Client: The target is a hemerythrin-like domain-containing protein from Burkholderiales, possibly just one domain of it. The binder is a 69-residue minibinder.

Target sequence: MNREGAAAPCDPLTWDERLESGVLAIDLQHRVLFQLLQRVGEADGDDPSTRLAEVLSQLRAYADYHFRYEEDWMRRHAVDGQEHAWHEHLHAGFADSLADMATRLQQGQLSVTELGQFLRRWLIGHIVEQDLPLLRQAQRRQAWQA

Starting binder: MSDDEEYEEKFRRYEELLERMEDAEAREEIEEAFEEIAEGGKLSPSEEIRDILFKELLEAIEKKLKKKQ

Backbone model:
């Protein structure tokens, strides 16, 4: 049985060749994001208000750093302008969604569980459907031109 | 076994594997990933998360080395 499609929403992500982009730092950054998302769900249990705010702040900062890293990587490796712009658009959309969800959480209009599930689903979907194809193709083009 | 001893062993393994990485771009990439894991500030994963990621970094480097032979 191949592992394609094994990364369903809210399921643990198991790394293998089909899930790795081949850009080591980006693959590890994706794992950090997943671990921070897991911490969001765990912050719900004990003292949620302060600990959750801290974890969400860390997640927002790390996601911003990660997106800048990916976008800079794409620029350095001459990813097609339309693909690059589309990827930046998706990243900006996530950043906006996270800020909006943090606000709704503070207003009692979103649960921590709903937030965590949405963010995990977004990350897994983004990695599988957007990051992997783009990064793998860019690396193949680099290997032929270098 | 103390956490410090285990960390030092992983770090020594990291350095050993990094020295075997002949591709300069790959070495730079690995060093950037290590700095992100080791950075306590903006990248502040908990110690548990850092330990898991360090182990995964070592495994990923080993896989890259095997694929290049």
């Amino acid at each position: 049985m191949n592992r394609e499609g094994a990364a369903a929403p809210c399921d643990p992500l198991t790394w293998d060749e089909r899930l790795e982009s081949g850009v080591l730092a980006i693959d590890l950054q994706h794992r950090v994001l997943f671990q921070l998302l897991q911490r969001v769900g765990e912050a719900d249990g004990d003292d949620p208000s302060t600990r959750l705010a801290e974890v969400l702040s860390q997640l927002r900062a790390y996601a911003d750093y990660h997106f800048r890293y990916e976008e800079d990587w794409m620029r350095r490796h001459a990813v097609d302008g339309q693909e690059h712009a589309w990827h930046e658009h998706l990243h900006a959309g996530f950043a906006d969604s996270l800020a909006d969800m943090a606000t709704r959480l503070q207003q009692g209009q979103l649960s921590v569980t709903e937030l965590g599930q949405f963010l995990r689903r977004w990350l897994i979907g983004h990695i599988v459907e957007q990051d992997l194809p783009l990064l793998r193709q860019a690396q193949r083009r680099q290997a032929w031109q270098a | 076994m103390s956490d410090d001893e285990e960390y030092e062993e992983k770090f020594r393994r990291y350095e050993e594997l990094l020295e075997r990485m002949e591709d300069a771009e790959a070495r730079e990439e690995i060093e950037e990933a290590f700095e992100e894991i080791a950075e306590g500030g903006k990248l502040s994963p908990s110690e548990e998360i850092r330990d898991i990621l360090f182990k995964e970094l070592l495994e990923a480097i080993e896989k890259k080395l095997k694929k290049k032979q």

What is the site like?

Consultant: It is mostly helical. The target presents hydrophobic Leu24, Leu28 and Val32, aromatic Tyr62, Tyr65 and Tyr69, and polar or charged residues including Glu20, Arg31, Gln35 and Arg39. The binder faces them with its second and third helices. All structures and binding effects here are computed, not measured.

Client: What happens with E25R+E29I+E56R?

Consultant: Predicted affinity falls, and no reliable pose emerges. Originally, binder Glu25 hydrogen-bonds to target His77, Glu29 to the backbone of target Leu24, and Glu56 pairs with target Arg31. Isoleucine's side chain cannot hydrogen-bond, and arginine could repel Arg31, but these effects cannot be separated.

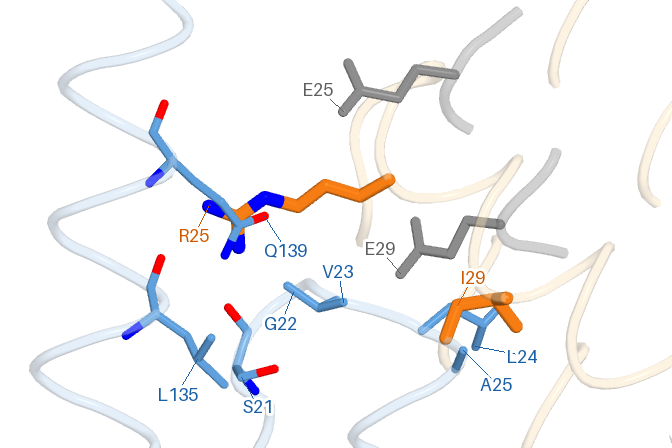
E29I and E25R overlaid on the earlier pose near target Leu24 and Ala25, with old side chains gray, new ones orange and target residues blue. In every panel, a dashed line is a polar contact in that particular model; the discussion ignores those that don't recur across predictions.

Client: And S46W, in the binder's loop?

Consultant: Predicted affinity holds about level. Serine hydrogen-bonds to target Arg39, while tryptophan finds no lasting contact, so that bond seems dispensable. The starting design stays.

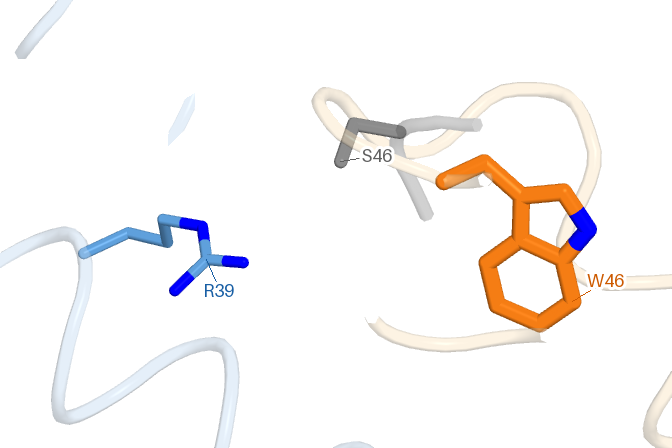
S46W beside target Arg39.

Client: What about E32Q in helix 2?

Consultant: There is little change in predicted affinity, and it is not kept. Glutamate hydrogen-bonds to target Tyr69 and lies against it, whereas glutamine only grazes it. Binder Glu36 now meets that ring, perhaps compensating.

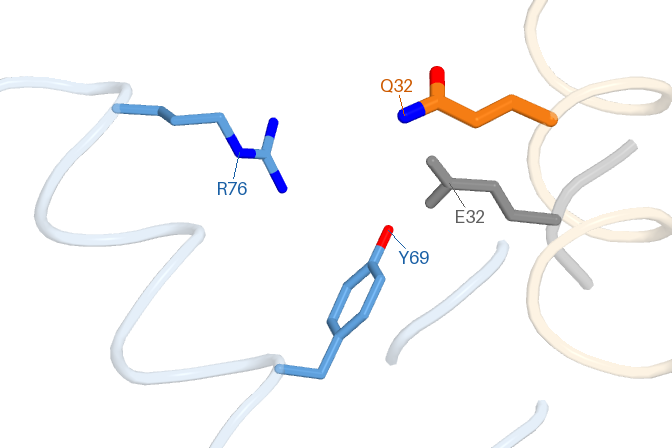
E32Q with target Tyr69 and Arg76.

Client: How does I30K+I37M+L57I fare?

Consultant: Predicted affinity falls, with no dependable pose. Beforehand, binder Ile30 and Leu57 both cover target Leu24, Leu57 also meets target Leu28, and Ile37 brushes it. Charged lysine may suit this greasy patch poorly, though either companion substitution could contribute.

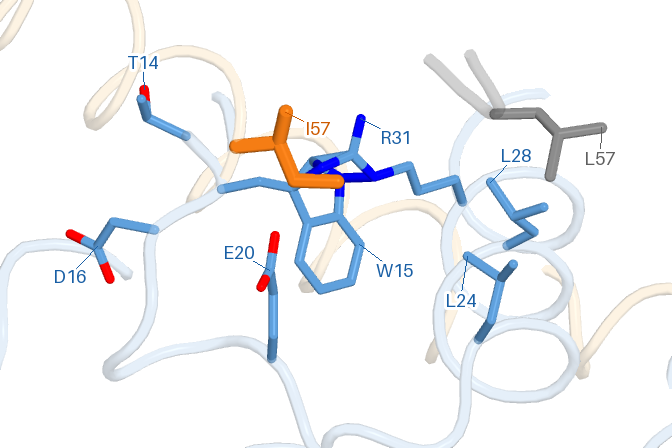
L57I overlaid on the earlier pose near target Leu24 and Leu28.

Client: And E25L+I49R+E56R?

Consultant: This step lowers predicted affinity and leaves the pose uncertain. It removes the acids that engage target His77 and Arg31, plus the isoleucine resting on target Gln35 and Arg39. Adding arginines opposite arginines plausibly causes repulsion.

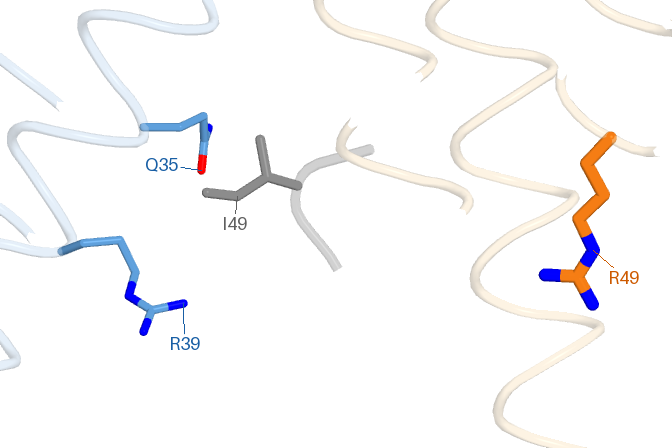
I49R overlaid on the earlier pose beside target Gln35 and Arg39.

Client: What does A60P do?

Consultant: Predicted affinity falls, again without a trustworthy pose. The alanine hardly reaches target Leu24, so the likelier cause is proline distorting the binder's third helix.

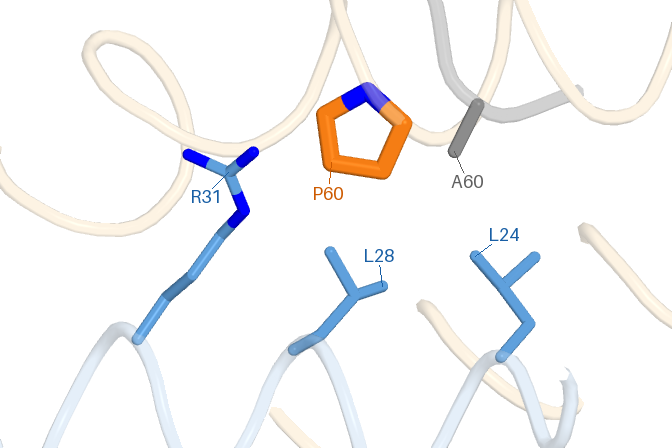
A60P near target Leu24, Leu28 and Arg31.

Client: And I49L, in that same helix?

Consultant: Predicted affinity is essentially unchanged. Leucine keeps isoleucine's contact with target Gln35 and trades target Arg39 for Leu36. Either hydrophobic shape seems acceptable, and isoleucine stays.

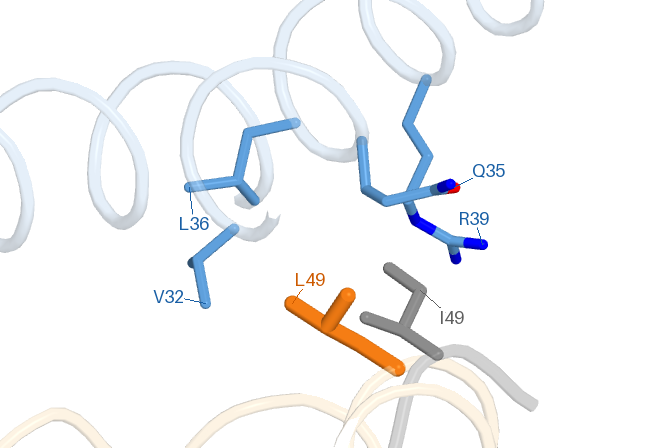
I49L among target Val32, Gln35, Leu36 and Arg39.

Client: What about S44I, at the end of helix 2?

Consultant: Predicted affinity rises sharply, making this the best design so far. Serine has no stable contact, and isoleucine only skims target Tyr62. Elsewhere, binder Pro45 gains target Gln58 and Glu36 gains target Ala25, while Ile30 and Leu57 lose some leucine packing. The hydrophobic side chain may reseat this end of the binder, but the contacts hardly explain so large a gain.

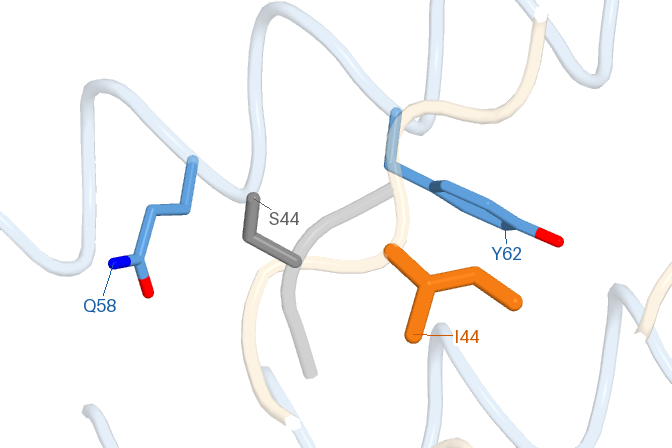
S44I near target Gln58 and Tyr62.

Client: What does E56F do on that background?

Consultant: Predicted affinity rises, and the substitution is carried forward. Glutamate's salt bridge to target Arg31 gives way to phenylalanine packing against both Arg31 and Val32. A ring can cover arginine's flat face and valine's methyl groups, which apparently outweighs the charge pair. The pose shifts too: binder Ile30 regains target Leu24 and Ile44 reaches target Tyr65, while Glu36 leaves target Gln29.

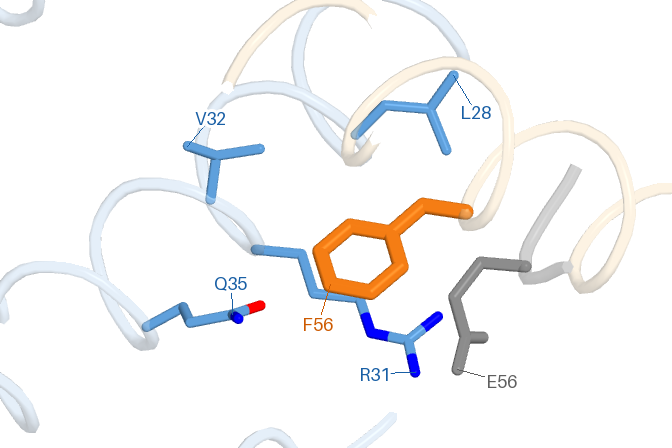
E56F with target Leu28, Arg31, Val32 and Gln35.

Client: And I30V?

Consultant: Predicted affinity barely moves. Valine rests on target Leu24 as isoleucine does, so a slightly smaller hydrophobe seems sufficient. The best design so far keeps isoleucine.

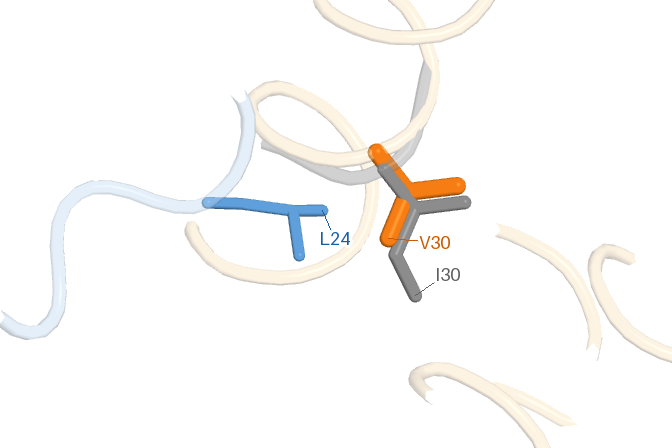
I30V beside target Leu24.

Client: How about E36W+I52Q+K63L?

Consultant: Predicted affinity falls steeply. Tryptophan preserves glutamate's contacts with target Tyr65 and Tyr69, including the Tyr65 hydrogen bond, and adds target Gln29. However, binder Gln52 loses most of isoleucine's packing on target Gln35, and Leu63 cannot form lysine's salt bridge to target Glu17. Binder Ile44 also leaves Tyr65. Those losses may be responsible, though none is isolated.

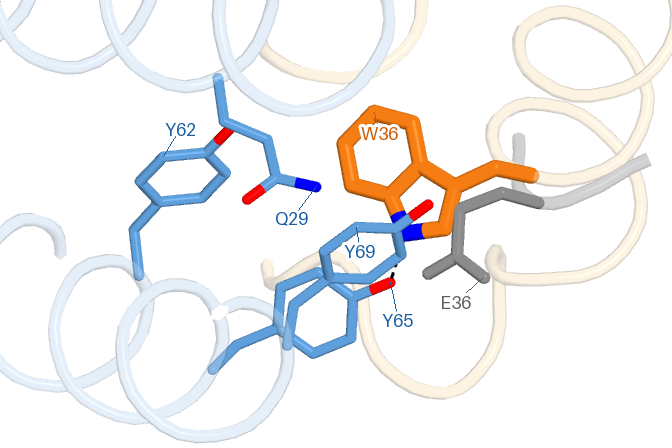
E36W among target Gln29, Tyr62, Tyr65 and Tyr69.

Client: What does I52S do alone?

Consultant: It makes predicted affinity fall. Serine hydrogen-bonds to target Gln35 where isoleucine packs against it. The pose shifts, taking binder Ile44 from target Tyr65 to Gln58 and Tyr62, and Pro45 off target Ala61 and Tyr62. An exposed hydrogen bond competes with water, so it probably cannot replace nonpolar bulk here.

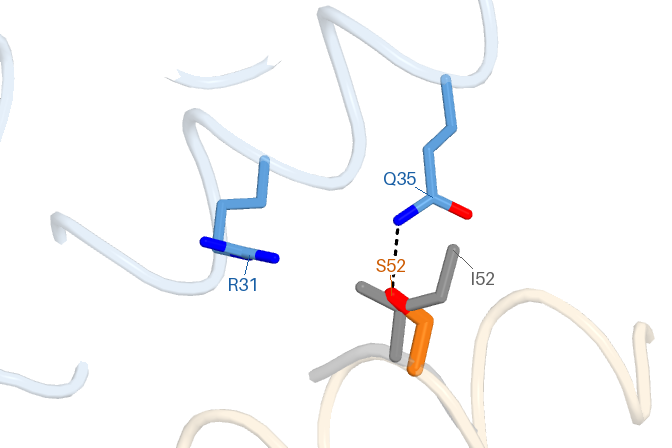
I52S near target Arg31 and Gln35, with the old binder overlaid on the new pose.

Client: And A33S+P45M+F56M?

Consultant: A large fall in predicted affinity follows. Binder Ser33 stays on target Leu24 but swaps Ala25 packing for a bond to its backbone. Binder Met45 abandons proline's partners, target Ala61 and Tyr62, and Met56 meets target Leu28 instead of Arg31 and Val32. In the shifted pose, binder Glu48 also loses its salt bridge to target Arg39. Removing the ring may matter, but it is only one suspect.

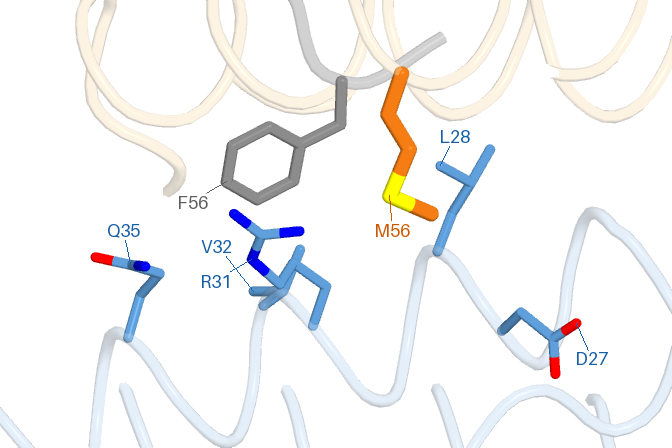
F56M near target Leu28, Arg31 and Val32.

Client: What about K67M, near the binder's C-terminus?

Consultant: Predicted affinity stays much the same, and lysine remains. It only brushes target Glu17, and methionine makes no persistent contact, so the position looks peripheral.

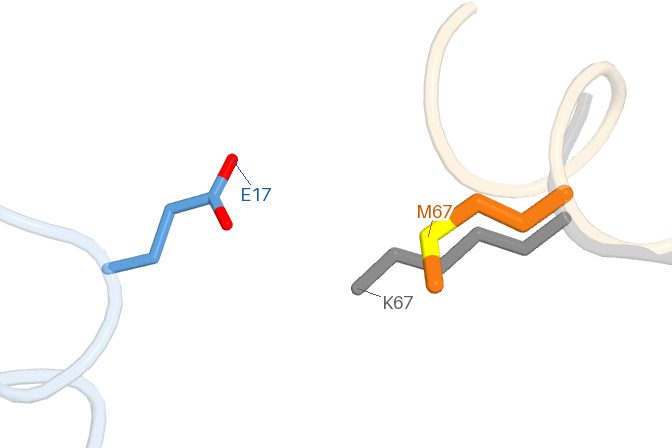
K67M near target Glu17.

Client: How does E29Q+A33F+F56L turn out?

Consultant: Predicted affinity falls. Binder Gln29 retains glutamate's packing and backbone hydrogen bond at target Leu24. Binder Phe33 keeps target Ala25 but exchanges Leu24 for Leu28. Binder Leu56 holds target Arg31 without reaching Val32, and Ile52 slips off target Gln35. Crowding at 33 or reduced coverage at 56 could explain it.

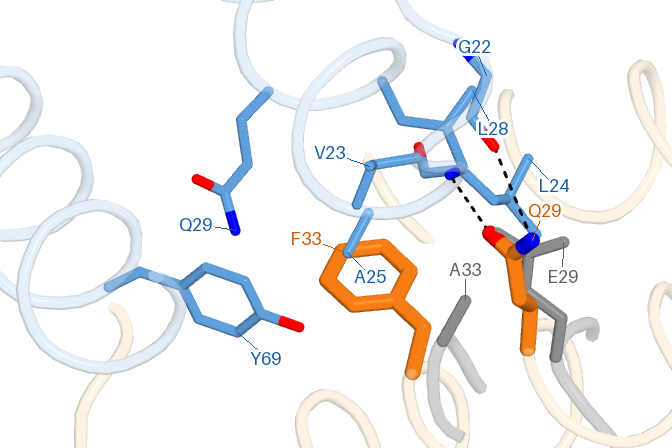
A33F and E29Q near target Leu24, Ala25 and Leu28.

Client: And L43A+P45L+I52M?

Consultant: Predicted affinity rises, and all three substitutions enter the best design so far. Binder Ala43 gives up leucine's contact with target Tyr65, but loop residue Leu45 now spans target Tyr62 and Tyr65, where proline meets Ala61 and Tyr62. Longer, flexible Met52 keeps target Gln35 and extends to Val32. Binder Phe56 also gains Gln35, and Lys63 pairs with target Glu20. Broader hydrophobic coverage is a plausible reason, with the credit belonging to the set.

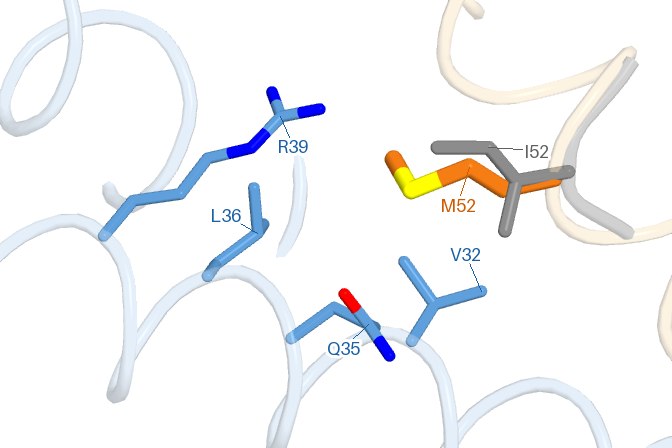
I52M with target Val32, Gln35, Leu36 and Arg39.

Client: What happens with L58N in helix 3?

Consultant: Predicted affinity falls sharply. Neither side chain has a steady hold on the target, yet the interface rearranges: binder Leu45 leaves target Tyr65, Ile49 leaves target Tyr62 and Met52 leaves target Val32, with some new packing by Ile44 and Leu45. Leucine may support the binder's own fold, which polar, helix-disfavoring asparagine would unsettle.

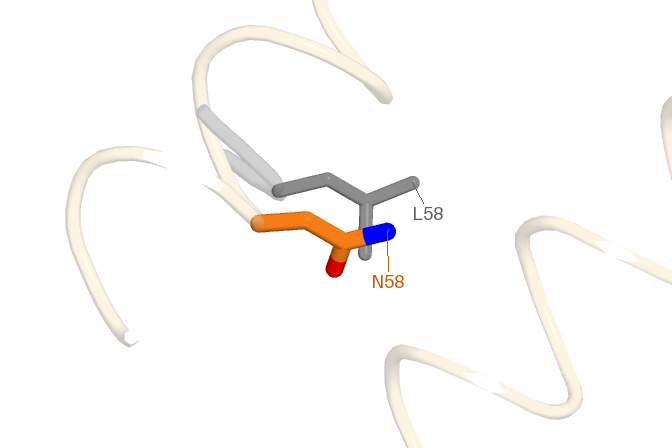
L58N, with no target residue close enough to be drawn.

Client: And Y7H+D23S+E48D?

Consultant: The fall in predicted affinity is large. Binder positions 7, in helix 1, and 23, in a loop, lack stable target contacts before and after. Shorter Asp48 keeps glutamate's salt bridge to target Arg39 but loses the hydrogen bond to target Gln58. Binder Leu53 also loses target Gln29, and Phe56 loses target Gln35. Lost reach, a disturbed fold or both may be involved.

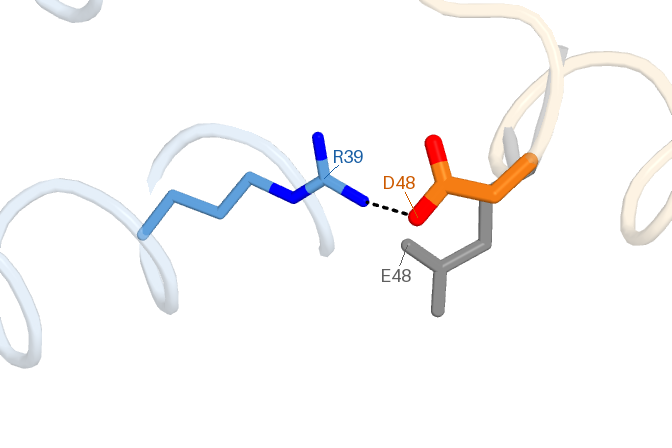
E48D beside target Arg39, with the old binder overlaid on the new pose.

Client: What about G41A in helix 2?

Consultant: Predicted affinity is about equal. Alanine's methyl group settles against target Tyr65, which glycine scarcely reaches, but brings no evident benefit and is not kept.

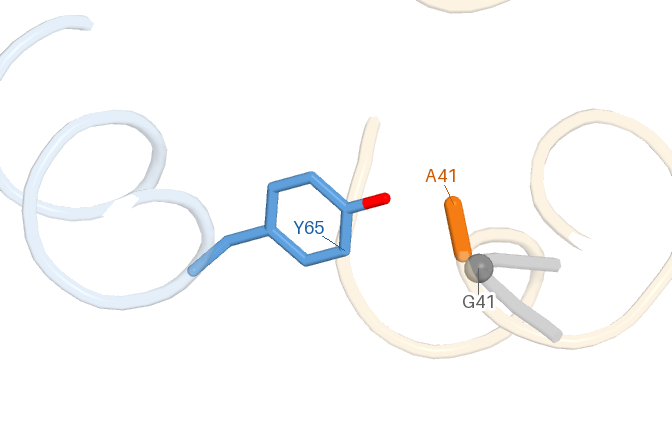
G41A beside target Tyr65.

Client: Which design is best overall?

Consultant: The one carrying L43A+S44I+P45L+I52M+E56F. Its predicted affinity is far above the start's, and its interface is modelled with confidence.

Final binder: MSDDEEYEEKFRRYEELLERMEDAEAREEIEEAFEEIAEGGKAILSEEIRDMLFKFLLEAIEKKLKKKQ

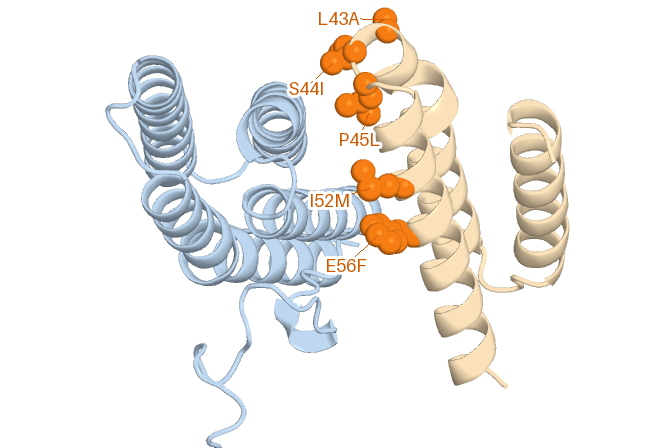
The final complex, with the target pale blue, the binder pale orange and side chains that differ from the start as orange spheres.

Client: So what does this target want from a binder?

Consultant: The predictions favor broad hydrophobic coverage with polar partners around it. The best-isolated gains come from isoleucine at binder position 44, which ends up on target Tyr65, and phenylalanine at 56, over target Arg31, Val32 and Gln35. Binder Leu45 and Ile49 cover target Tyr62, with Leu45 also on Tyr65. Position 52 appears to need a sizeable nonpolar side chain against target Gln35. Binder Ile30, Ala33 and Leu57 surround target Leu24, while Leu53 lies on target Leu28 and Val32.

Around these, binder Glu29 hydrogen-bonds to the target Leu24 backbone and Glu36 to target Tyr65. Binder Glu48 engages target Arg39 and Gln58, Glu59 pairs with target Arg31, and Lys63 with target Glu17 and Glu20, though no step tests these partners alone.

The predictions argue against proline at binder position 60, serine at 52 and asparagine at 58. Less certainly, since these come only in combinations, they disfavor arginines facing the target's arginines, lysine against its leucine patch, and replacing the ring at 56.